A phenylalanine on a beta strand, with an alanine on one side and a glutamate on the other, is the most distinctive residue of this site on a ribosomal-protein-alanine N-acetyltransferase from Paracoccaceae. Nearby lie another strand, short loops and helices bearing charged side chains.

The target sequence is: MVNTLISPPTIRTERLVLRAPASEDLPAWTAFLASKRTAHVGGTKNEAEAFVDFAALIGHWTLRGYGRWMLVNPDNDELLGSVGLFYPVGWPEPEIAWTMFEAAEGKGYAFEAAIATRDFAYGNLGFNTVVSCIAPGNDRSIALAERMGAAFERYFQHADIGQMAVYRHLGPTECGH

The starting binder, a 77-residue minibinder built on two helices, is: MGMSLSEIQEELMRFLNKINQVAMEALYEYKEENDMSEEEFEKASEFLFKILRKLQRAAFKFFKKLEEEEEEEEEEN

In silico complex, binder last:
């Protein structure tokens, strides 16, 4: 085998399931990436670009041993977005990243999933620190990071996306690890 | 018009992060104006971030305690 396939573990929270991405998620992911809501994640994408993006979302698990889960309401299997660990080439450090579909906003789901992700990073993966990289002006994501206790640390210049703010999360000790 | 506890916490964290940004920008300007070495800048930046981080951690602990007290009062009623 060219590499070892990684089966993403499932995380269950009070209201949510964080599960492995599946091919059935591609249509919803494509629709999200075509929407105006992607301004803070690199702009709108067509079907071909969305396919590559989703393939990379899946492949990240194999390449890094961690990645982004699909966020699901367990009562009806509704796909709510994606939350997880993200460290593509060109990123300064591994980050907790979140993407919420419009219908799932304002319900505390991103916070709940991001906290679970941070606990996974510290408890299961042995991380000593983790960040979130957020575009300046993405007030909603900044507010979420701040609510989680993350601190603005520095700016980072990404070759394609431009200026990003690096927010450093509370460490393992502060999170009970 | 009163702010909830979580809204107050969010505003405070936003304010402290703004202070962090302003402080780091000021340190960079000082570095450029005074020919501070990269090593000196890195050490000063690390020290400044540690101070600001301690303030944010204290604020976070304070609001977490207040939220727990509010939840306990609601459960008792």
């Amino acid at each position: 085998m060219v590499n070892t396939l990684i089966s993403p573990p499932t995380i269950r929270t009070e209201r949510l399931v964080l599960r492995a991405p599946a091919s059935e998620d591609l249509p919803a992911w494509t629709a999200f990436l075509a929407s105006k809501r992607t301004a803070h994640v690199g702009g709108t994408k067509n079907e071909a670009e969305a396919f590559v993006d989703f393939a990379a979302l899946i492949g990240h698990w194999t390449l890094r041993g961690y990645g982004r889960w699909m966020l699901v309401n367990p009562d009806n299997d509704e796909l709510l977005g994606s939350v997880g660990l993200f460290y593509p080439v060109g990123w300064p450090e591994p980050e907790i990243a979140w993407t919420m579909f419009e219908a799932a906003e304002g319900k505390g789901y991103a916070f709940e999933a991001a906290i679970a992700t941070r606990d996974f990073a510290y408890g299961n993966l042995g991380f000593n620190t983790v960040v979130s990289c957020i575009a300046p002006g993405n007030d909603r994501s900044i507010a979420l990071a701040e609510r989680m206790g993350a601190a603005f640390e520095r700016y980072f210049q990404h070759a394609d996306i431009g200026q990003m703010a690096v927010y450093r999360h509370l460490g393992p000790t502060e999170c009970g690890h | 018009m009163g702010m909830s506890l979580s809204e107050i916490q969010e505003e405070l964290m936003r304010f402290l992060n703004k202070i962090n940004q302003v402080a780091m920008e000021a340190l960079y300007e000082y570095k450029e104006e005074n020919d501070m070495s990269e090593e000196e800048f890195e050490k000063a930046s690390e020290f400044l971030f540690k101070i600001l981080r301690k303030l944010q951690r204290a604020a976070f602990k304070f609001f977490k305690k207040l939220e727990e007290e509010e939840e306990e009062e609601e459960e008792e009623n």

Every structure and outcome here is a computer prediction, and none has been measured in an experiment. Each design applies its swaps to the running best and is compared with it. At first the running best is the starting binder, which has no reliably placed position on the target.

## Design 1: histidine at 20

With N20H, in the binder's first helix, computed binding goes down. Neither the asparagine nor the bulkier histidine version docks with confidence, so no particular contact can be blamed. The starting binder remains the running best.

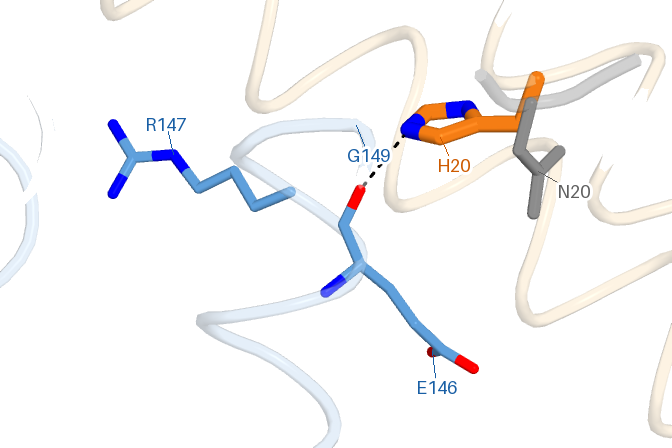
N20H near target Glu146, Arg147 and Gly149, with the old binder laid onto the new pose, the old side chain in gray, the new one in orange and target residues in blue. Each close-up shows one of several predicted models, with close polar atoms joined by dashes; the text goes by what most predictions agree on, which may be fewer bonds.

## Design 2: leucine at 20

N20L underperforms in silico. Leucine is close to asparagine in size but has no amide for hydrogen bonding. That may matter, although the pose is still too uncertain to say, and Asn20 stays.

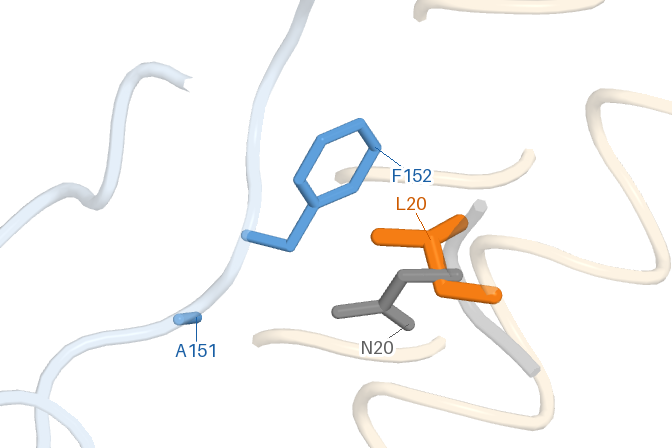
N20L beside target Ala151 and Phe152.

## Design 3: alanine at 54

The swap K54A, in the second helix, improves the modelled interface. The binder now settles into a defined pose, yet Ala54 itself makes no lasting contact with the target. The benefit is probably indirect: alanine favors a helix, and the swap removes a long, charged side chain. This becomes the running best.

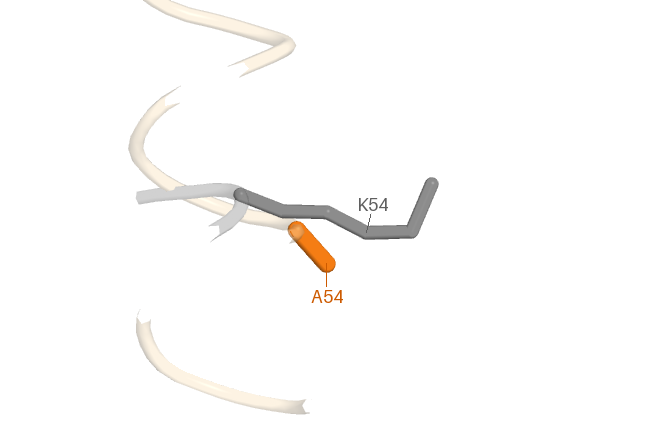
K54A, with no target residue near enough to draw.

## Design 4: methionine at 49

Computed binding goes down sharply with F49M. In the running best, the binder's Phe49 lies against target Ala151, Phe152, Glu153 and Arg168, spanning neighboring strands. With methionine there, the complex loses its defined pose. A flexible hydrophobic chain seems a poor substitute for a broad, rigid ring, so Phe49 is retained.

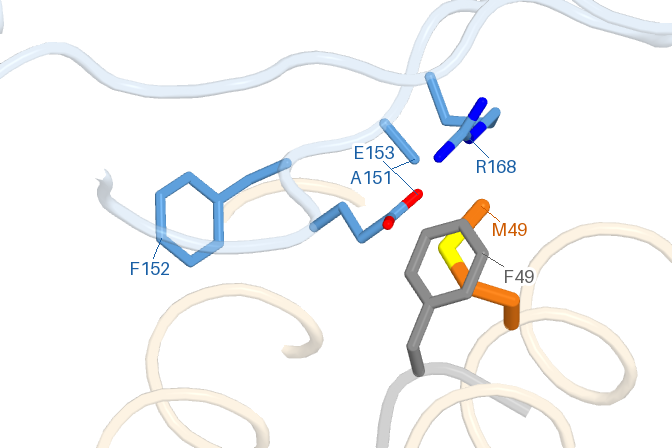
F49M among target Ala151, Phe152, Glu153 and Arg168.

## Design 5: glycine at 56

Q56G outperforms the running best in silico. The binder's Gln56 rests against target Ala151, whereas glycine has no side chain to reach it. Elsewhere, binder Met13 now meets target Glu146, and Asn20 meets target Phe152. Binder Arg53 trades a hydrogen bond to the backbone of target Arg168 for packing against that residue, while binder Glu25 and Tyr28 lose their hold on target Tyr155.

Glycine usually destabilizes a helix, but here the space it frees may let the binder seat better. Q56G joins K54A in the running best.

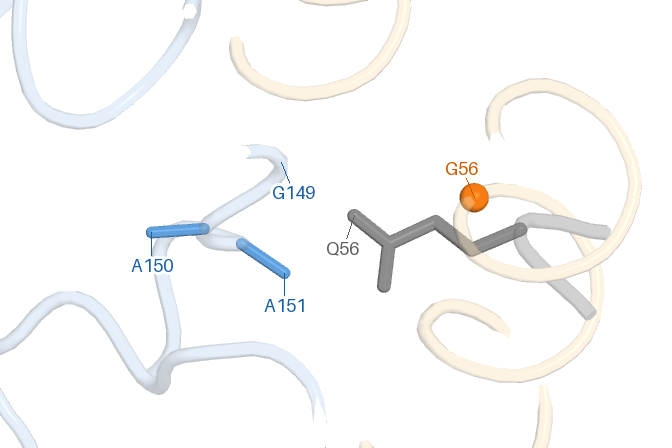
Q56G next to target Gly149, Ala150 and Ala151.

## Design 6: glutamine at 49, methionine at 60

Under F49Q/F60M, the modelled interface deteriorates badly. Of the ring's former target partners, Gln49 keeps only Glu153. Met60 still reaches target Gly149 and Leu170 but loses Met148. Binder Gln9 gains a hydrogen bond to the backbone of target Arg147, while Arg53 loses its bond to the backbone of target His169. The cost cannot be divided between the swaps, though design 4 makes position 49 a suspect. Neither is kept.

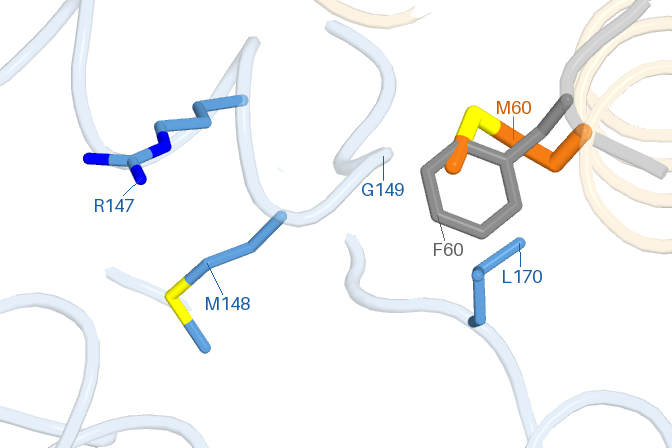
F60M near target Arg147, Met148, Gly149 and Leu170.

## Design 7: glycine at 35

D35G leaves computed binding essentially unchanged. The position lies in the loop between the binder's helices, and neither residue engages the target in any sustained way. The running best keeps Asp35.

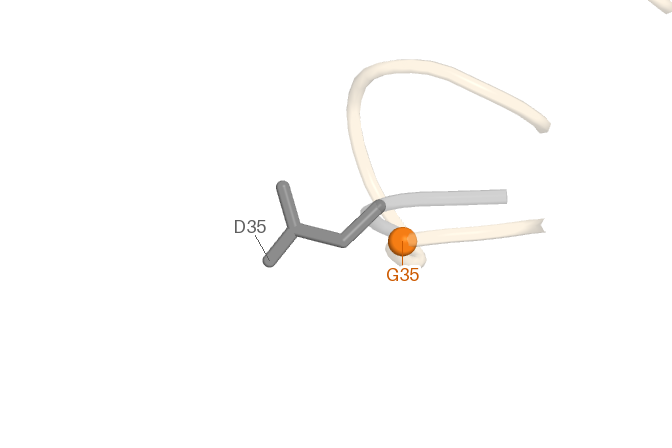
D35G, with no target residue within drawing range.

## Design 8: alanine at 10, proline at 25

E10A/E25P underperforms in silico by a wide margin. The binder's Glu10 forms a salt bridge with target Arg147, and alanine keeps the packing but cannot pair with the charge. Glu25 only grazes target Tyr155, and Pro25 makes no regular contact. Proline also lacks the backbone NH that a helix needs. The lost ion pair, a distorted helix or both could be responsible, and the pair is dropped.

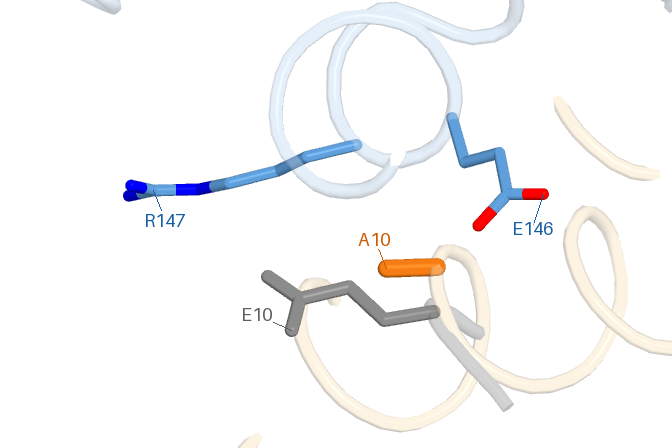
E10A facing target Glu146 and Arg147.

## Design 9: leucine at 13

M13L sends computed binding down steeply. The binder's Met13 lies across target Glu146 and Gly149, where a helix gives way to a loop. Leucine merely brushes Glu146, and renewed packing and hydrogen bonding between binder Glu25 and target Tyr155 do not compensate. A long, unbranched chain probably fits this spot better than a shorter, forked one. Met13 stays.

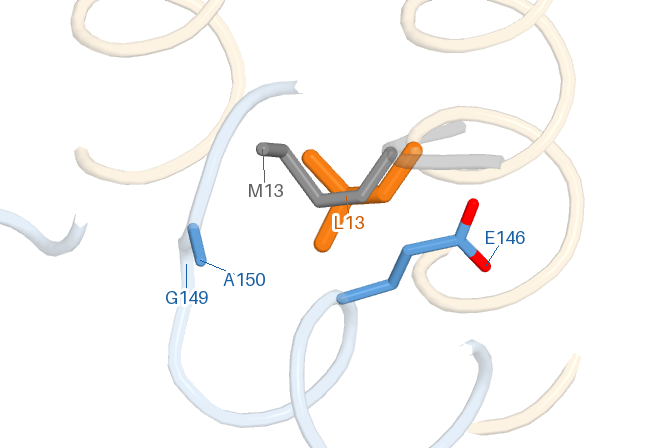
M13L against target Glu146, Gly149 and Ala150.

## Design 10: asparagine at 14, isoleucine at 17

The modelled interface deteriorates severely with R14N/N17I. In the running best, binder Arg14 makes a salt bridge to target Glu146. Asn17 packs against target Ala151 and Phe152 and hydrogen-bonds to the backbone of Ala150 and Phe152. An amide suits exposed backbone because it can both donate and accept hydrogen bonds, whereas an isoleucine side chain does neither. The variant has no dependable pose, and with the charge at 14 also gone, neither swap can be singled out. Both are discarded.

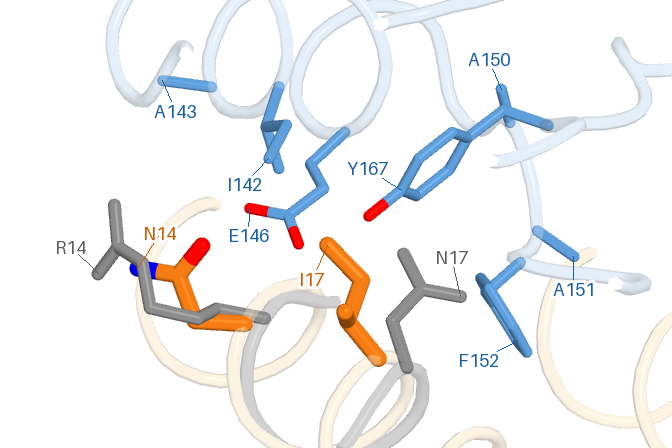
R14N/N17I laid onto the earlier design's pose, near target residues including Glu146, Ala150, Ala151 and Phe152.

## Design 11: isoleucine at 49

F49I lowers computed binding. Ile49 touches target Glu153 but no longer Ala151, Phe152 or Arg168, and binder Arg53 again loses its bond to the backbone of target His169. The penalty is smaller than with methionine, but greasiness alone evidently does not replace the ring. Phe49 remains.

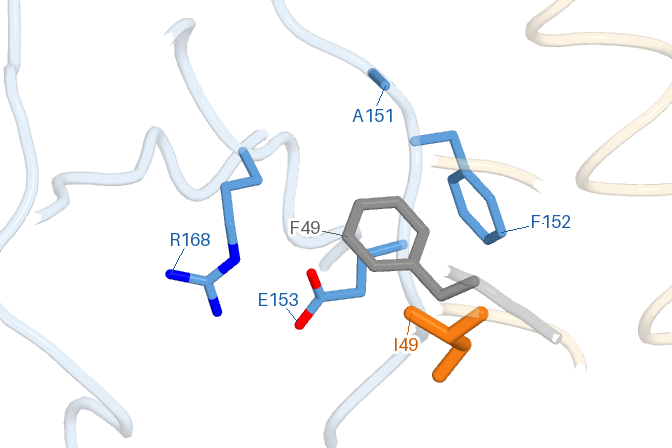
F49I with target Ala151, Phe152, Glu153 and Arg168.

## Design 12: aspartate at 10, glutamine at 14

Against the running best, E10D/R14Q underperforms in silico. The new side chains still lie against target Arg147 and Glu146 respectively, but both salt bridges disappear. Aspartate keeps the charge and is presumably too short, while glutamine is neutral. Binder Met13 also slips off target Glu146. The individual costs are unresolved, and neither swap goes forward.

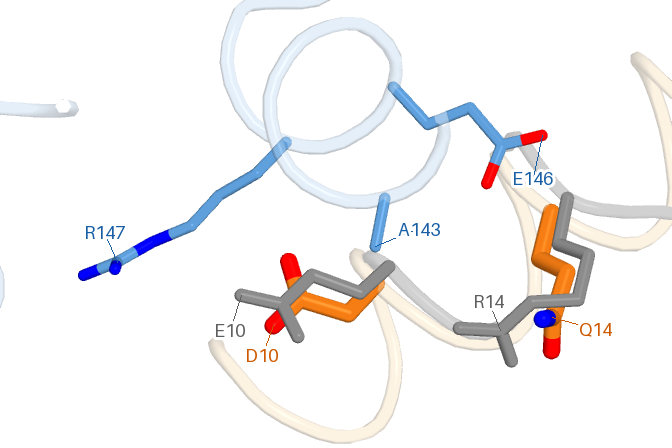
E10D/R14Q opposite target Ala143, Glu146 and Arg147.

## Design 13: arginines at 24 and 49

With M24R/F49R, computed binding goes down drastically. The binder's Met24 and Phe49 both pack against target Phe152, one from each helix, and with arginines in their places no trustworthy pose emerges. Charged groups may be hard to bury against that ring, and Arg49 would sit near the like charge of target Arg168. The running best stands.

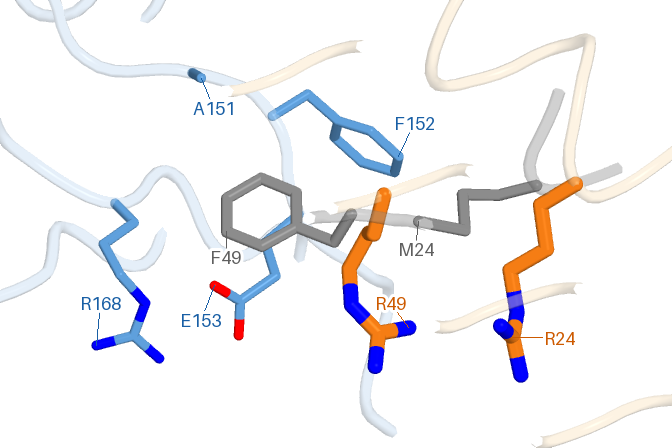
M24R/F49R around target Ala151, Phe152, Glu153 and Arg168.

## Design 14: glutamate at 6, histidine at 20

S6E/N20H makes the modelled interface deteriorate markedly. Binder position 6 stays clear of the target. His20 preserves the asparagine's packing and backbone hydrogen bond with target Phe152, and also reaches Glu153. Binder Met13, Asn17 and Arg53 pick up contacts, while Phe60 leaves target Gly149.

These contacts do not explain so large a loss. Histidine at 20 also fares poorly in design 1, but a role for Glu6 cannot be excluded. The pair is set aside.

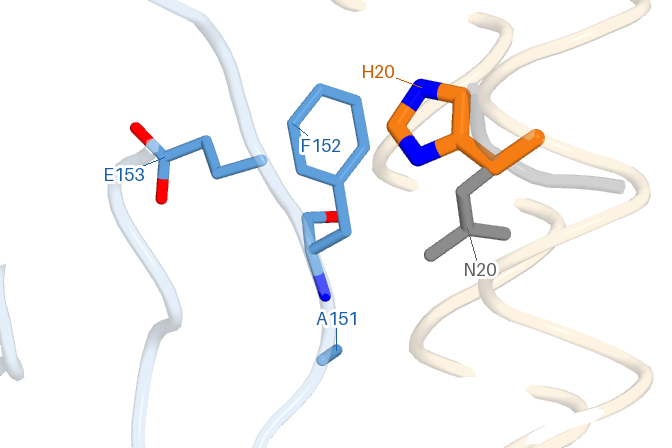
N20H alongside target Ala151, Phe152 and Glu153.

## Design 15: isoleucine at 14

R14I on its own underperforms heavily in silico. The salt bridge to target Glu146 is no longer possible, and the binder's placement becomes uncertain. A branched hydrocarbon offers a carboxylate no polar partner, which suggests that this position needs one. The swap is not kept.

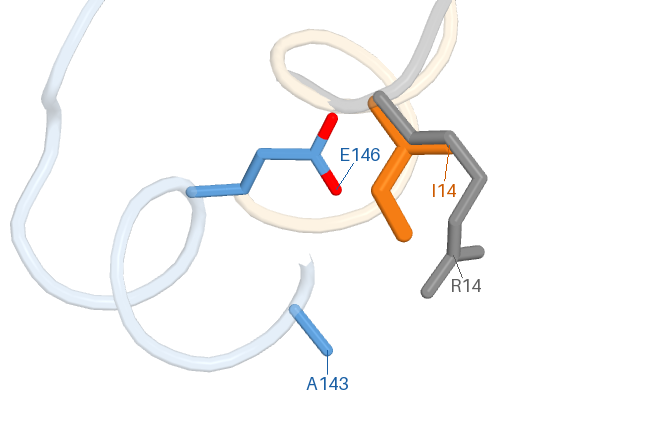
R14I near target Ala143 and Glu146.

## Design 16: histidine at 14, tyrosine at 53

With R14H/R53Y, computed binding goes up greatly. His14 packs against target Glu146 and replaces the salt bridge with a hydrogen bond, so a well-placed donor appears able to stand in for arginine. Binder Asn17 now bonds to Glu146 as well.

At 53, the binder's arginine sits close to the like charge of target Arg168. Tyrosine removes that pairing, packs against target Arg168 and His169, and hydrogen-bonds to the backbone of Gly171 as well as His169. Binder Phe60 shifts from target Gly149 to Glu174. Relief of repulsion and a better fit to the loop are plausible causes, but neither swap is tested alone. Both enter the running best.

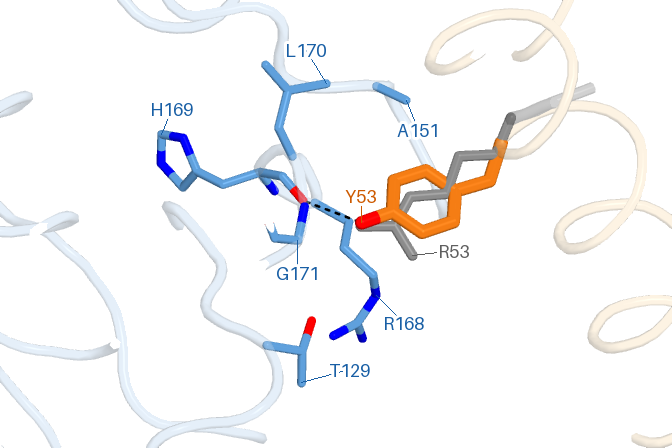
R53Y beside target residues including Arg168, His169, Leu170 and Gly171.

## Design 17: leucine at 36, tyrosine at 60

The modelled interface deteriorates with M36L/F60Y. Position 36, in the binder's loop, stays away from the target. Tyr60 lies against target Leu170 and Glu174 just as phenylalanine does, and its hydroxyl finds no hydrogen bond across the interface. Binder Leu52 gains a contact with target Ala151. Nothing here accounts for the decline, and the running best is unchanged.

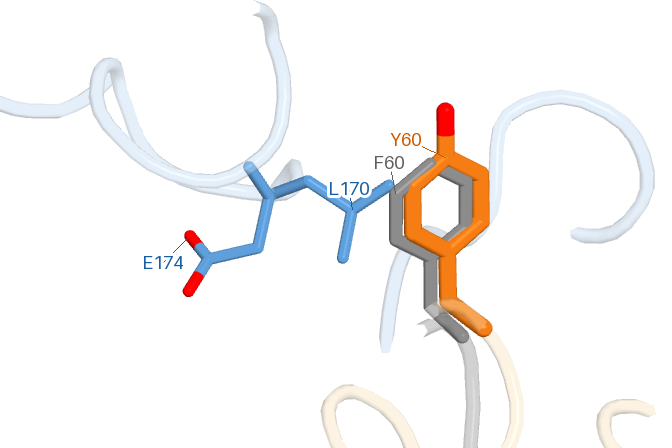
F60Y by target Leu170 and Glu174.

## Design 18: methionine at 21, tyrosine at 60

Q21M/F60Y performs about level with the running best in silico. Met21 packs against target Phe152 as the glutamine does, while Tyr60 keeps target Leu170 but loses Glu174. Both swaps may be tolerated, or their effects may cancel. Neither is adopted.

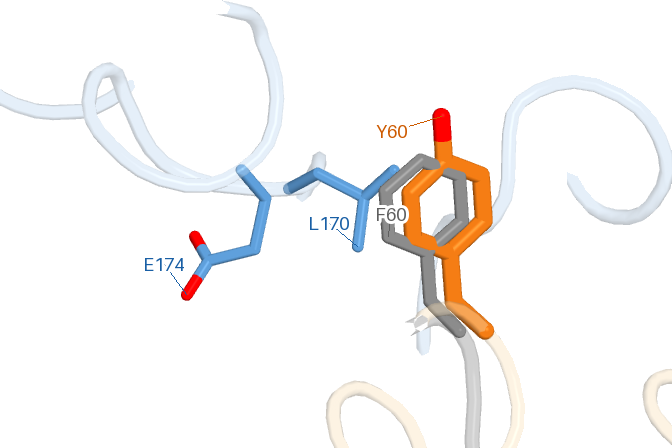
F60Y with target Leu170 and Glu174.

## What the target wants from a binder

The overall best is design 16, which carries R14H/R53Y/K54A/Q56G. It far outperforms the starting binder in silico, and its interface is predicted with confidence.

Its sequence is: MGMSLSEIQEELMHFLNKINQVAMEALYEYKEENDMSEEEFEKASEFLFKILYALGRAAFKFFKKLEEEEEEEEEEN

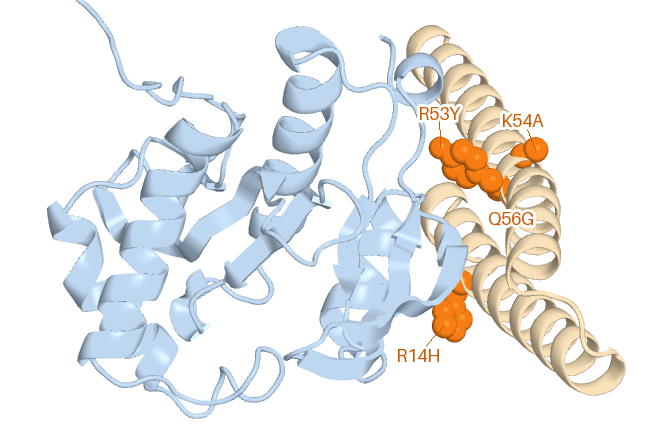
The final complex, with the target in pale blue, the binder in pale orange and side chains that differ from the start as orange spheres.

On the binder's first helix, the predictions favor a glutamate at 10 to reach target Arg147, a slender methionine at 13 over target Glu146 and Gly149, and a hydrogen-bond donor at 14 facing Glu146, with histidine in the best design. Asn17 and Asn20 supply compact amides for the target backbone at Phe152, and Asn17 also bonds to Ala150 and Glu146. Position 21 packs against Phe152 and seems to accept glutamine or methionine.

On the second helix, they favor phenylalanine at 49, covering target Ala151, Phe152, Glu153 and Arg168. Tyrosine at 53, in combination with His14, suits target Arg168 and the loop backbone beyond it. Small residues are preferred at 54 and 56, although neither holds the target directly. An aromatic ring at 60 covers target Leu170, and binder Arg57 and Phe60 rest against target Glu174.

The predictions weigh against replacing the ring at 49, and against leucine at 13, isoleucine at 14, and histidine or leucine at 20. On the less certain evidence of paired swaps, they also discourage shortening Glu10, removing the amide at 17, putting proline in the first helix and placing positive charge near target Arg168.